# Tuning a nanobody against a Bacillus recombinase

The target is a Bacillus protein containing a resolvase/invertase-type recombinase catalytic domain, and this sequence may cover just one domain of it.

Target sequence: MIYGYVRKSSEIQKPMLLKNIEELNQAGAEKVYCEIASESSEEKQALNELIAGLKSGDEVYLLGFNHLSRNESEVKSILEEIKARGAETKVLTK

Starting nanobody: EVQLVESGGGLVQPGGSLTLSCAASGSTYRFSEFAWYRQAPGKKRELVAGITSGGSTDYMDSVKGRFTISRDNAKNSVYLQMNSLRAEDTAVYYCAAELRKSEDHSIFYWGQGTLVTVSS

Here is the predicted structure of the unmutated complex.
């Protein structure tokens, strides 16, 4: 299955969030996990649920790696976990 | 496992009417929002109409007064009544649903789409 993931570091208006989700769906993501977490929040409930459900052959579409985390070593750790479940990650180019 | 299944698409003459239906299956959760999207050949996908759990609706300008979105919370279903159809309404119509898990956590689902063709 092709999943999308989008993370916002602050609250946004509903139309802005729908636009980003539409972009992921347009690219082929059938299900999009959306997380609106404050920058001080460590919990990534949507990302954790996405990863927990990954199966071999799945794909995860992103608008950028910064959606996973702003910390580069944390991004690497998350990508390794996705790969360990047999899934692949694709960053959409615009 | 949540699945959205659209139905009711088909071929219709200009000025005609269709009712699209979408049922959410595989979940006992109540969805916070439903929406209809459409994609015409060679165009980007666009939001047509949305409805909240409280029944508040929103429409794109070109369909206001012609289309009516409604929902049945007991059936986890959403409908789109399309009247006064025009050739420009020809598209694949997709049902979408937002499952709000928490204040900061949502999952969006899309169906596979149902084709609506408006042609003489």
């Amino acid at each position: 299955m092709i999943y999308g993931y989008v993370r916002k570091s602050s609250e946004i208006q509903k139309p802005m969030l729908l636009k980003n989700i539409e972009e992921l769906n347009q690219a082929g993501a059938e299900k999009v996990y959306c997380e609106i977490a404050s920058e001080s929040s460590e919990e990534k409930q949507a990302l954790n649920e996405l990863i927990a459900g990954l199966k071999s052959g799945d794909e995860v579409y992103l608008l950028g790696f910064n959606h996973l985390s702003r910390n580069e070593s944390e991004v690497k750790s998350i990508l390794e976990e996705i790969k360990a479940r047999g899934a692949e990650t694709k960053v959409l180019t615009k | 496992e949540v699945q959205l299944v659209e139905s009711g698409g088909g071929l219709v003459q200009p000025g005609g009417s269709l009712t699209l239906s979408c049922a959410a299956s595989g979940s006992t959760y109540r969805f916070s929002e439903f929406a209809w999207y459409r994609q015409a050949p060679g165009k980007k996908r666009e939001l047509v109409a949305g409805i909240t759990s409280g029944g508040s609706t929103d429409y794109m300008d070109s369909v206001k007064g012609r289309f009516t979105i409604s929902r049945d919370n007991a059936k986890n279903s959403v409908y789109l009544q399309m009247n006064s159809l025009r050739a420009e309404d020809t598209a694949v119509y997709y049902c979408a649903a937002e499952l709000r898990k928490s204040e900061d956590h949502s999952i969006f689902y899309w169906g596979q789409g149902t084709l609506v063709t408006v042609s003489s």

The binding site centers on a target strand running from Lys31 to Ile36. Helical residues around it include Lys14, Leu18, Ile21 and Asn25 in one patch, and Gln45, Ala46 and Glu49 in another. The nanobody pairs its third binding loop, CDR3, with that strand through backbone hydrogen bonds.

Each round swaps residues in the working design, the best nanobody so far, and is judged against it. Every structure and change in binding here is computed from modelled interfaces, not measured. Numbering is sequential along each chain and follows no antibody scheme.

## Round 1: tyrosine 109 to glutamine

Tyr109, in CDR3, rests against the target's Lys31. What happens when a flexible amide replaces its ring?

Prediction: The swap is predicted to be tolerated, with no real change, so the starting nanobody remains the working design. Gln109 still lies against Lys31, suggesting that this contact needs no ring. Elsewhere, binder Arg100 comes near the target's Lys14, another positive charge.

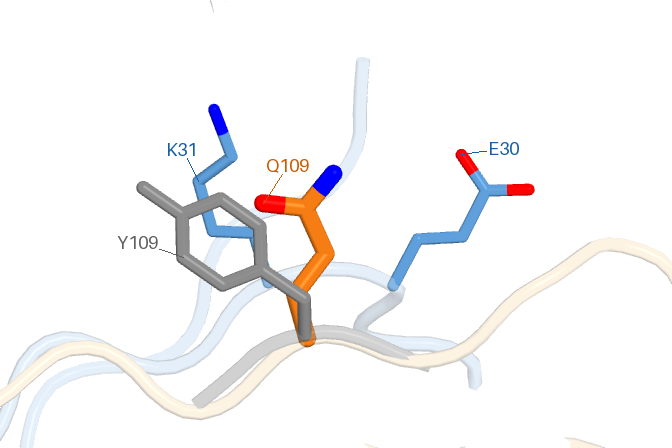
Tyrosine 109 (gray) to glutamine (orange), with target Glu30 and Lys31 in blue. The close-ups each come from a single predicted structure, whose polar contacts are dashed; the text counts only contacts that most of the models share.

## Round 2: isoleucine 107 to histidine, phenylalanine 108 to tyrosine

In CDR3, Ile107 touches target Lys31 and Tyr33. Phe108 nestles among target Leu18, Ile21 and Cys34 while pairing its backbone with Val32. Can both become more polar?

Prediction: The predicted effect is strongly negative. No reliable binding arrangement emerges, and this round cannot separate the two swaps.

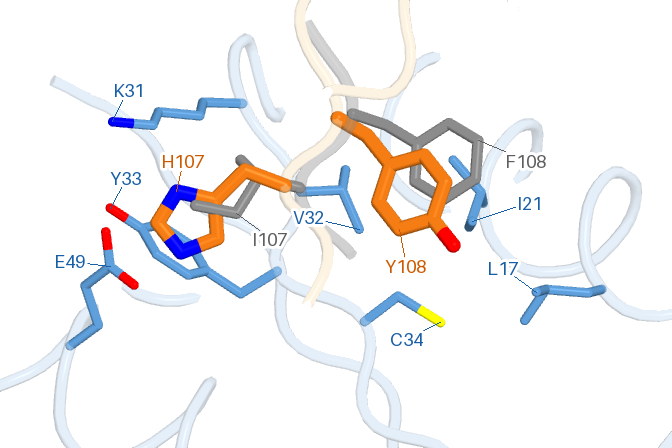
Isoleucine 107 to histidine and phenylalanine 108 to tyrosine, overlaid on the earlier pose near target Ile21, Lys31 and Tyr33.

## Round 3: lysine 101 to glycine

Lys101, in CDR3, forms a salt bridge with the target's Glu49. How does the loop fare without this side chain?

Prediction: Removing it is predicted to be highly damaging, leaving the nanobody's placement uncertain. The lost charge pair is a likely cause, though glycine may also loosen the loop.

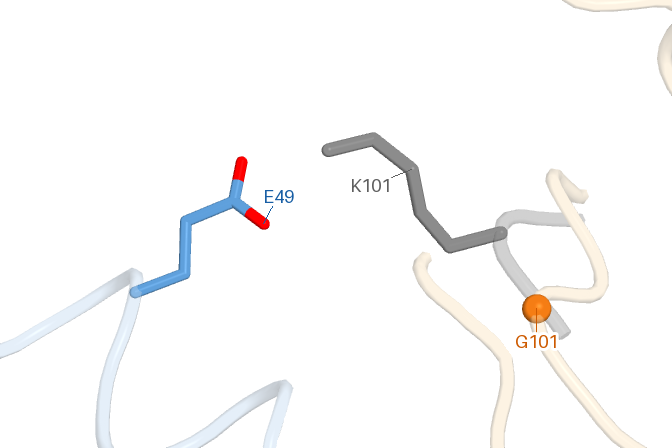
Lysine 101 to glycine, beside target Glu49.

## Round 4: histidine 105 to glutamate, phenylalanine 108 to leucine

His105, in CDR3, touches target Gln45, Ala46 and Glu49, hydrogen bonding to the last. Phe108 covers the nonpolar patch around target Ile21. What if neither keeps its ring?

Prediction: Together the swaps have a large negative predicted effect, with no trustworthy complex. Glu105 might repel target Glu49, and leucine might cover the patch poorly.

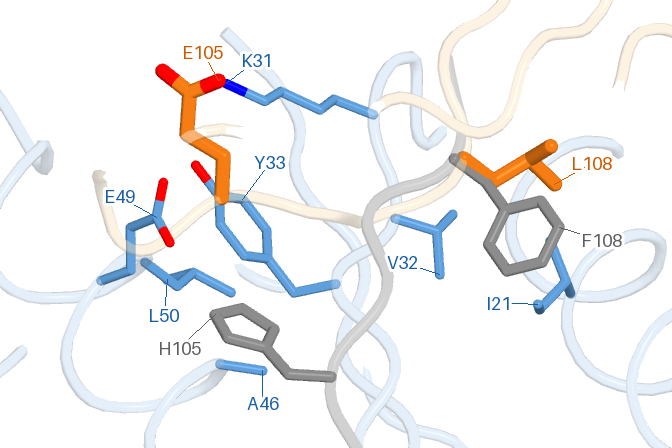
Histidine 105 to glutamate and phenylalanine 108 to leucine, overlaid on the earlier pose near target Ile21 and Glu49.

## Round 5: phenylalanine 108 to valine

Can a small hydrophobic residue take over Phe108's contacts with target Leu18, Ile21 and Cys34?

Prediction: Valine is predicted to be severely damaging, and the nanobody cannot be placed reliably. Although valine suits strands, it is probably too short to span this patch.

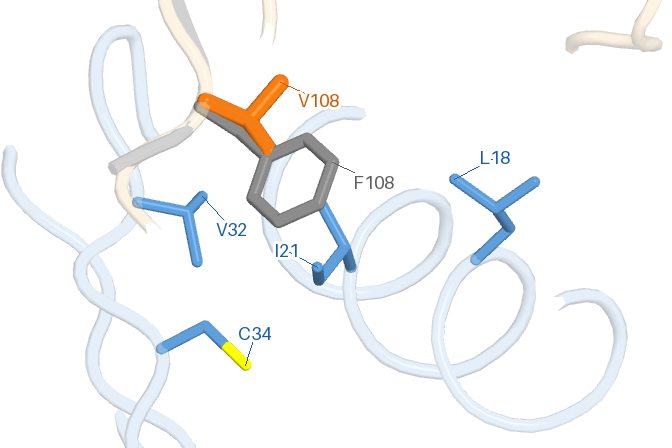
Phenylalanine 108 to valine, superimposed on the earlier pose with target Leu18, Ile21 and Cys34.

## Round 6: serine 102 to aspartate, serine 106 to arginine

Within CDR3, Ser102 hydrogen bonds to target Gln45, and Ser106 pairs its backbone with target Cys34. What does adding charges here do?

Prediction: The predicted effect is sharply negative. Arginine could crowd the paired strands, or aspartate could sit badly near target Glu49, but there is no dependable structure to check.

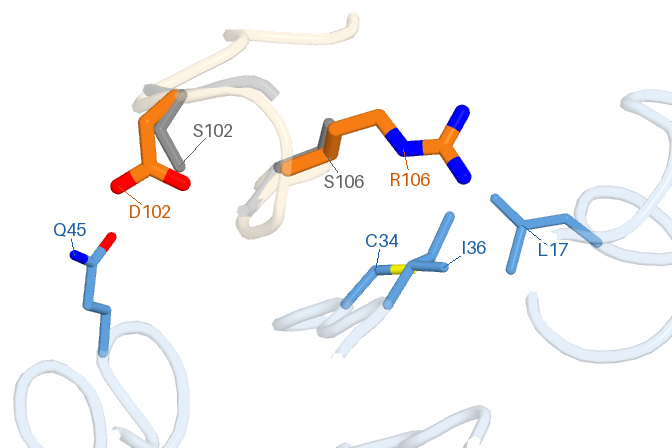
Serine 102 to aspartate and serine 106 to arginine, overlaid on the earlier pose near target Cys34 and Gln45.

## Round 7: histidine 105 to leucine, isoleucine 107 to tryptophan

His105 hydrogen bonds to target Glu49, while Ile107 meets target Lys31 and Tyr33. Does more hydrophobic surface suit this stretch?

Prediction: This pair is predicted to be very damaging, and its binding geometry is unresolved. Tryptophan may be too bulky, though leucine could also contribute.

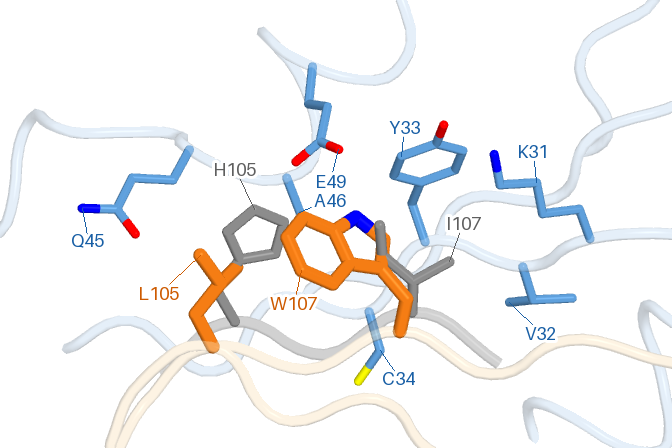
Histidine 105 to leucine and isoleucine 107 to tryptophan, superimposed on the earlier pose with target Lys31, Tyr33 and Glu49.

## Round 8: aspartate 104 to asparagine, phenylalanine 108 to methionine

Asp104, in CDR3, pairs its backbone with target Ile36, and Phe108 sits against target Leu18, Ile21 and Cys34. How do replacements of similar size perform?

Prediction: Their predicted effect is heavily negative, and no convincing complex forms. Flexible methionine may be a poor substitute for a flat ring, but its role is not isolated.

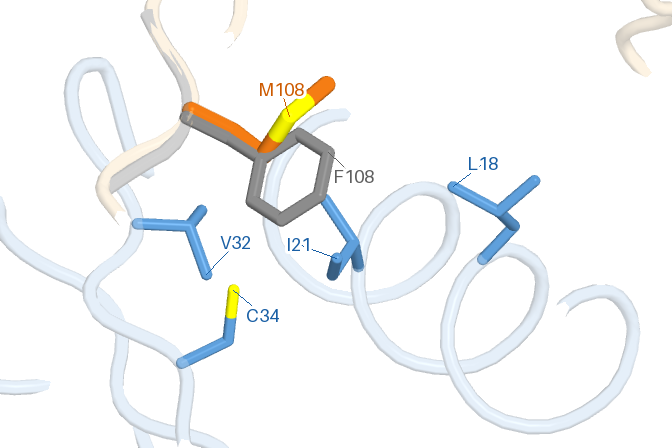
Phenylalanine 108 to methionine, among target Leu18, Ile21 and Cys34.

## Round 9: histidine 105 to glycine

His105 reaches target Gln45, Ala46 and Glu49. What follows from removing its side chain?

Prediction: Glycine is predicted to be strongly damaging, with the binding mode left unclear. The loop probably loses both packing and stiffness.

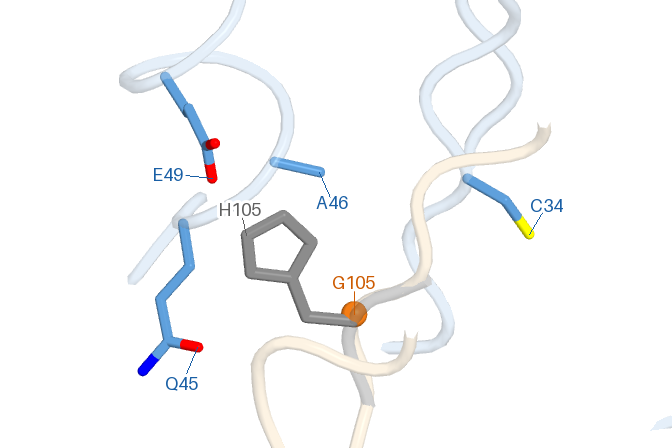
Histidine 105 to glycine, overlaid on the earlier pose near target Gln45, Ala46 and Glu49.

## Round 10: aspartate 104 to tyrosine, isoleucine 107 to leucine

Asp104 bonds to target Ile36 through the backbone, and Ile107 leans on target Lys31 and Tyr33. What about a ring at one position and different branching at the other?

Prediction: A large negative effect is predicted, without a reliable pose. Leucine favors strands less than isoleucine does, which may matter, but tyrosine could equally be responsible.

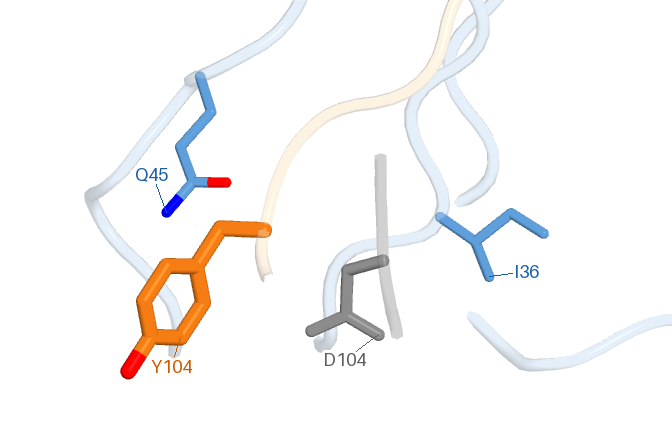
Aspartate 104 to tyrosine, superimposed on the earlier pose with target Ile36 and Gln45.

## Round 11: tyrosine 109 to glycine

Tyr109 lies against target Lys31. Does this position need a side chain at all?

Prediction: The swap is predicted to be highly damaging, and the nanobody finds no clear seat. Since glutamine is tolerated, the problem is plausibly lost contact or a floppier backbone.

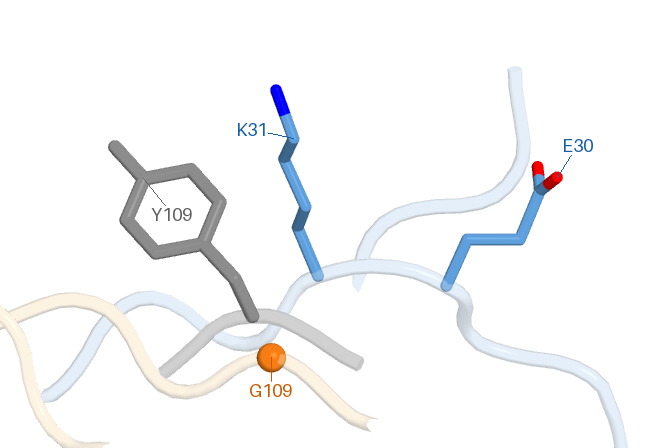
Tyrosine 109 to glycine, beside target Glu30 and Lys31.

## Round 12: glutamate 33 to aspartate, tyrosine 109 to glycine

Glu33, in the binder's CDR1 loop, only grazes target Lys14. What if it is shortened while Tyr109 gives up the side chain touching target Lys31?

Prediction: The predicted effect is negative, though milder than for Gly109 alone. The complex remains uncertain, so contacts cannot explain the difference.

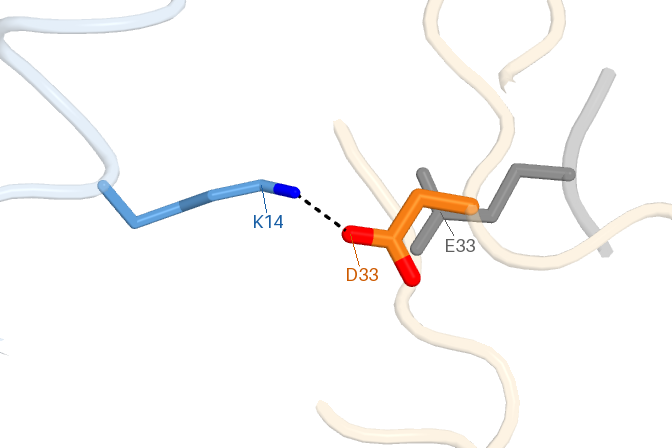
Glutamate 33 to aspartate, near target Lys14.

## Round 13: serine 102 to histidine, histidine 105 to leucine

Ser102 and His105 hydrogen bond to target Gln45 and Glu49, respectively. Can the loop take a ring at 102 and a nonpolar residue at 105?

Prediction: The combination is predicted to be severely damaging and yields no credible arrangement. Both designs containing Leu105 fare badly, but each carries a second swap, so the cause stays open.

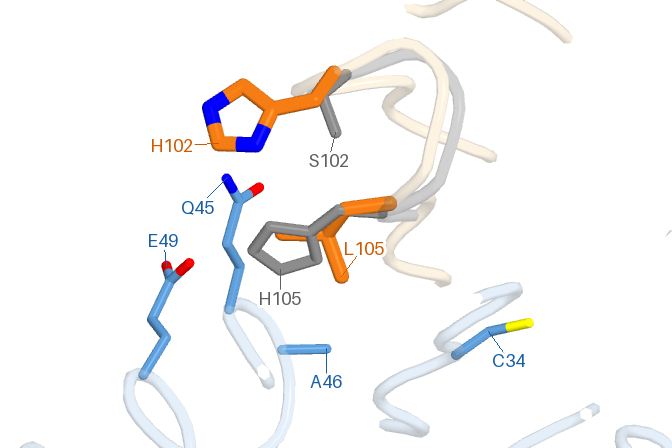
Serine 102 to histidine and histidine 105 to leucine, overlaid on the earlier pose near target Gln45 and Glu49.

## Round 14: tyrosine 109 to histidine

Can a smaller aromatic ring stand in for Tyr109 against target Lys31?

Prediction: Histidine has a strongly negative predicted effect, with no well-defined complex. A ring alone seems insufficient. Perhaps histidine matches neither tyrosine's broad face nor glutamine's flexibility.

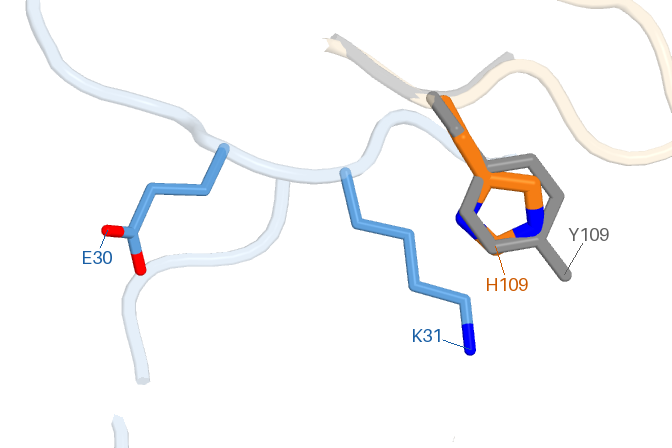
Tyrosine 109 to histidine, superimposed on the earlier pose with target Glu30 and Lys31.

## Round 15: aspartate 104 to arginine, phenylalanine 108 to tyrosine

Asp104 meets target Ile36 backbone to backbone, and Phe108 covers target Leu18, Ile21 and Cys34. What comes of reversing one charge and adding a hydroxyl?

Prediction: The pair is predicted to be advantageous, and both swaps enter the working design. Arg104 keeps the backbone pairing, adds another hydrogen bond to the Ile36 backbone and packs against that residue. Tyr108 preserves phenylalanine's contacts.

Elsewhere, binder His105 stops packing against target Glu49, and binder Arg100 approaches the like-charged target Lys14. The extra hold on Ile36 could explain the gain, although neither swap is tested alone.

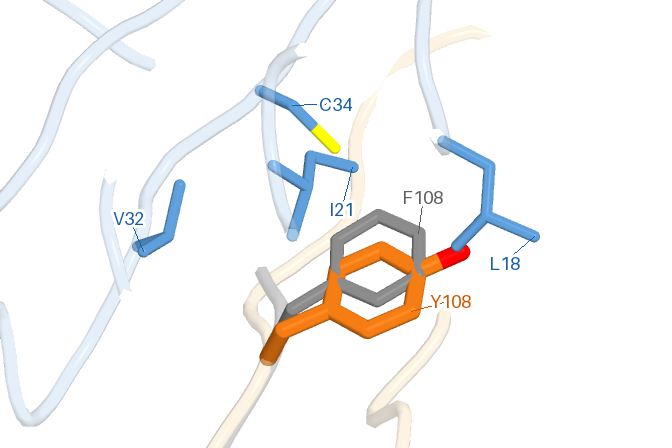
Phenylalanine 108 to tyrosine, among target Leu18, Ile21, Val32 and Cys34.

## Round 16: serine 106 to valine

Ser106 pairs its backbone with target Cys34. How does a strand-favoring residue do here?

Prediction: The predicted effect is negative, so serine stays. Val106 keeps the pairing, and the loop gains contacts with target Gln45 and Glu49. However, binder Arg104 loses its extra hydrogen bond to target Ile36, and framework Arg45 loses one to target Gln26. Those losses may outweigh the gains.

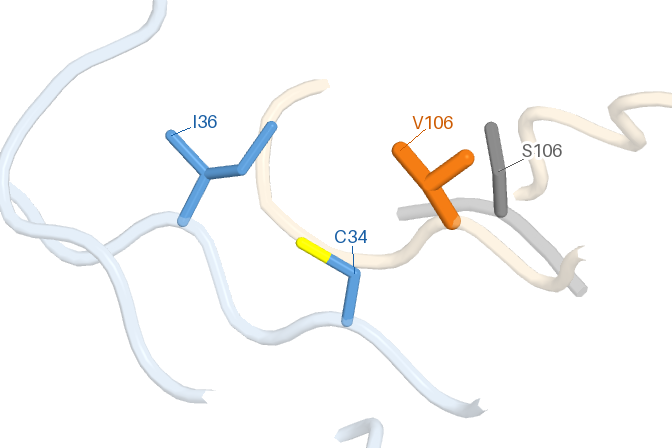
Serine 106 to valine, beside target Cys34 and Ile36.

## Round 17: histidine 105 to isoleucine

His105 now touches target Gln45 and Ala46 and hydrogen bonds to Glu49. What happens with a branched, nonpolar replacement?

Prediction: Isoleucine has a positive predicted effect and joins the working design. Ile105 retains only the Ala46 contact. Meanwhile, binder Glu98 gains a salt bridge with target Lys14, and binder Gln112 loses a hydrogen bond to target Glu30.

The local contacts do not explain the improvement. Isoleucine's preference for extended backbones may steady the loop, and the new salt bridge may help.

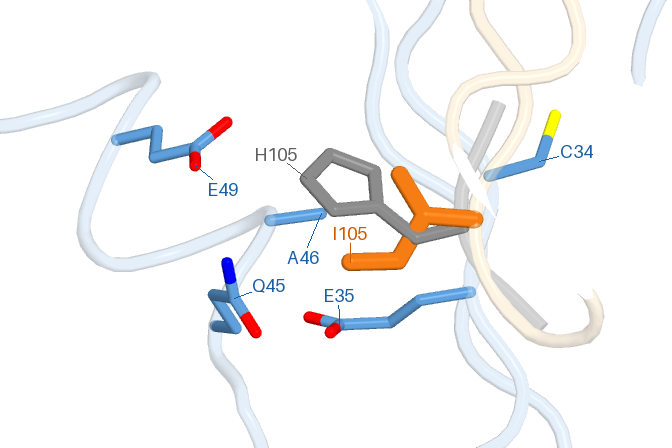
Histidine 105 to isoleucine, near target Gln45, Ala46 and Glu49.

## Round 18: glutamate 33 to tryptophan, isoleucine 107 to valine

In the working design, Glu33 forms a salt bridge with target Lys14, and Ile107 touches target Lys31 and Tyr33. What if the first grows and the second shrinks?

Prediction: These swaps are predicted to be advantageous, and both are carried forward. Trp33 trades the salt bridge for packing against target Leu18, while Val107 keeps isoleucine's partners. Covering more nonpolar surface is a plausible benefit, but the credit belongs to the pair.

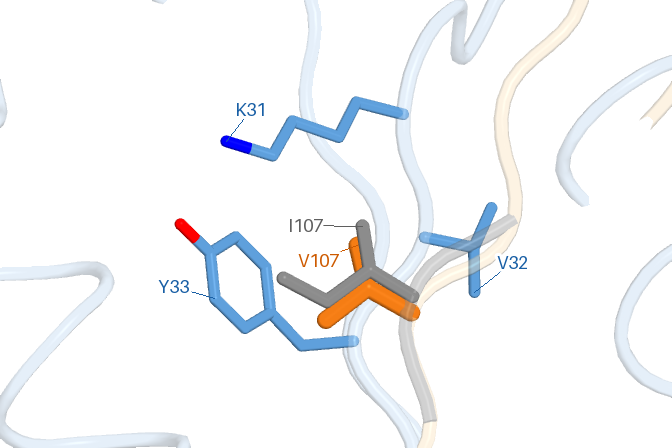
Isoleucine 107 to valine, beside target Lys31, Val32 and Tyr33.

## Round 19: arginine 104 to asparagine, tyrosine 108 to histidine

Arg104 holds target Ile36 through packing and hydrogen bonds, and Tyr108 lies against target Ile21 and Cys34. Can smaller polar residues do these jobs?

Prediction: The predicted effect is strongly negative, and the working design stands. Both positions keep their packing partners and backbone pairing, but the extra hydrogen bond to Ile36 disappears. Binder Glu98 also loses its bridge to target Lys14, and binder Ile105 its contact with target Ala46. These losses may add up, and histidine may be too polar for the patch.

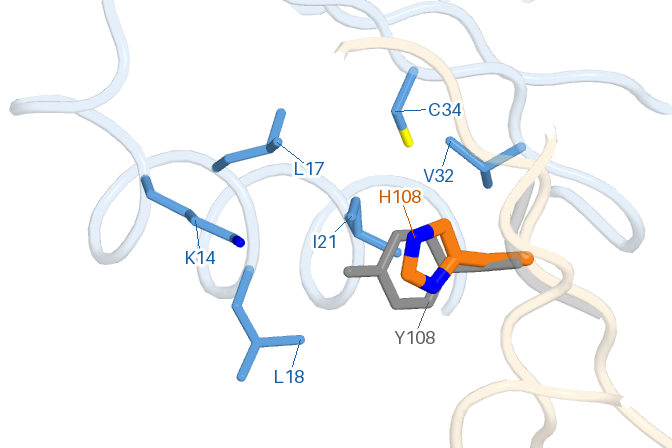
Tyrosine 108 to histidine, among target Leu18, Ile21, Val32 and Cys34.

## The final design

The best design is the one from round 18, predicted to bind far better than the start. It carries glutamate 33 to tryptophan, aspartate 104 to arginine, histidine 105 to isoleucine, isoleucine 107 to valine and phenylalanine 108 to tyrosine.

Final sequence: EVQLVESGGGLVQPGGSLTLSCAASGSTYRFSWFAWYRQAPGKKRELVAGITSGGSTDYMDSVKGRFTISRDNAKNSVYLQMNSLRAEDTAVYYCAAELRKSERISVYYWGQGTLVTVSS

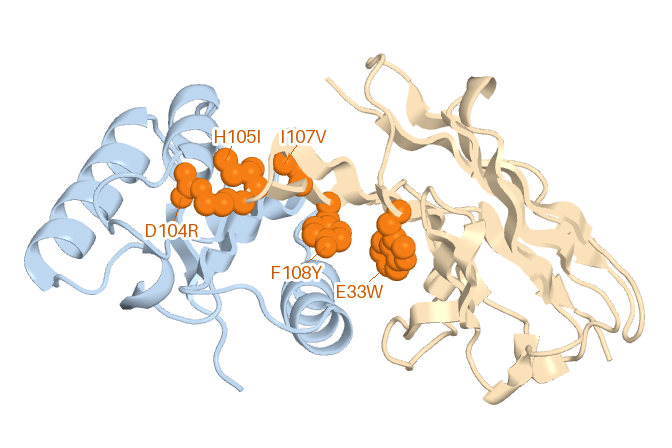
The final complex, with the target pale blue, the binder pale orange and side chains that differ from the start as orange spheres.

## What this target wants from a binder

The predictions favor a binder that runs alongside the target's strand, with positions 104, 106, 108 and 110 pairing their backbones with target Ile36, Cys34, Val32 and Glu30. Framework residues Tyr37, Arg45 and Trp110, never varied here, add contacts with the target helix around Glu22 and Asn25.

Along the loop, the favored side chains are arginine at 104, isoleucine at 105, serine at 106, valine or isoleucine at 107, and tyrosine or phenylalanine at 108 to cover target Ile21. Position 109 accepts tyrosine or glutamine against target Lys31. Around this core, the best design bridges Lys101 to target Glu49 and Glu98 to target Lys14, and sets Trp33 against target Leu18.

Single swaps argue against glycine at 101, 105 or 109, valine at 106 or 108, and histidine at 109. Leucine, methionine and histidine at 108 also look unfavorable, as do histidine, tryptophan and leucine at 107, though those predictions come only from paired swaps.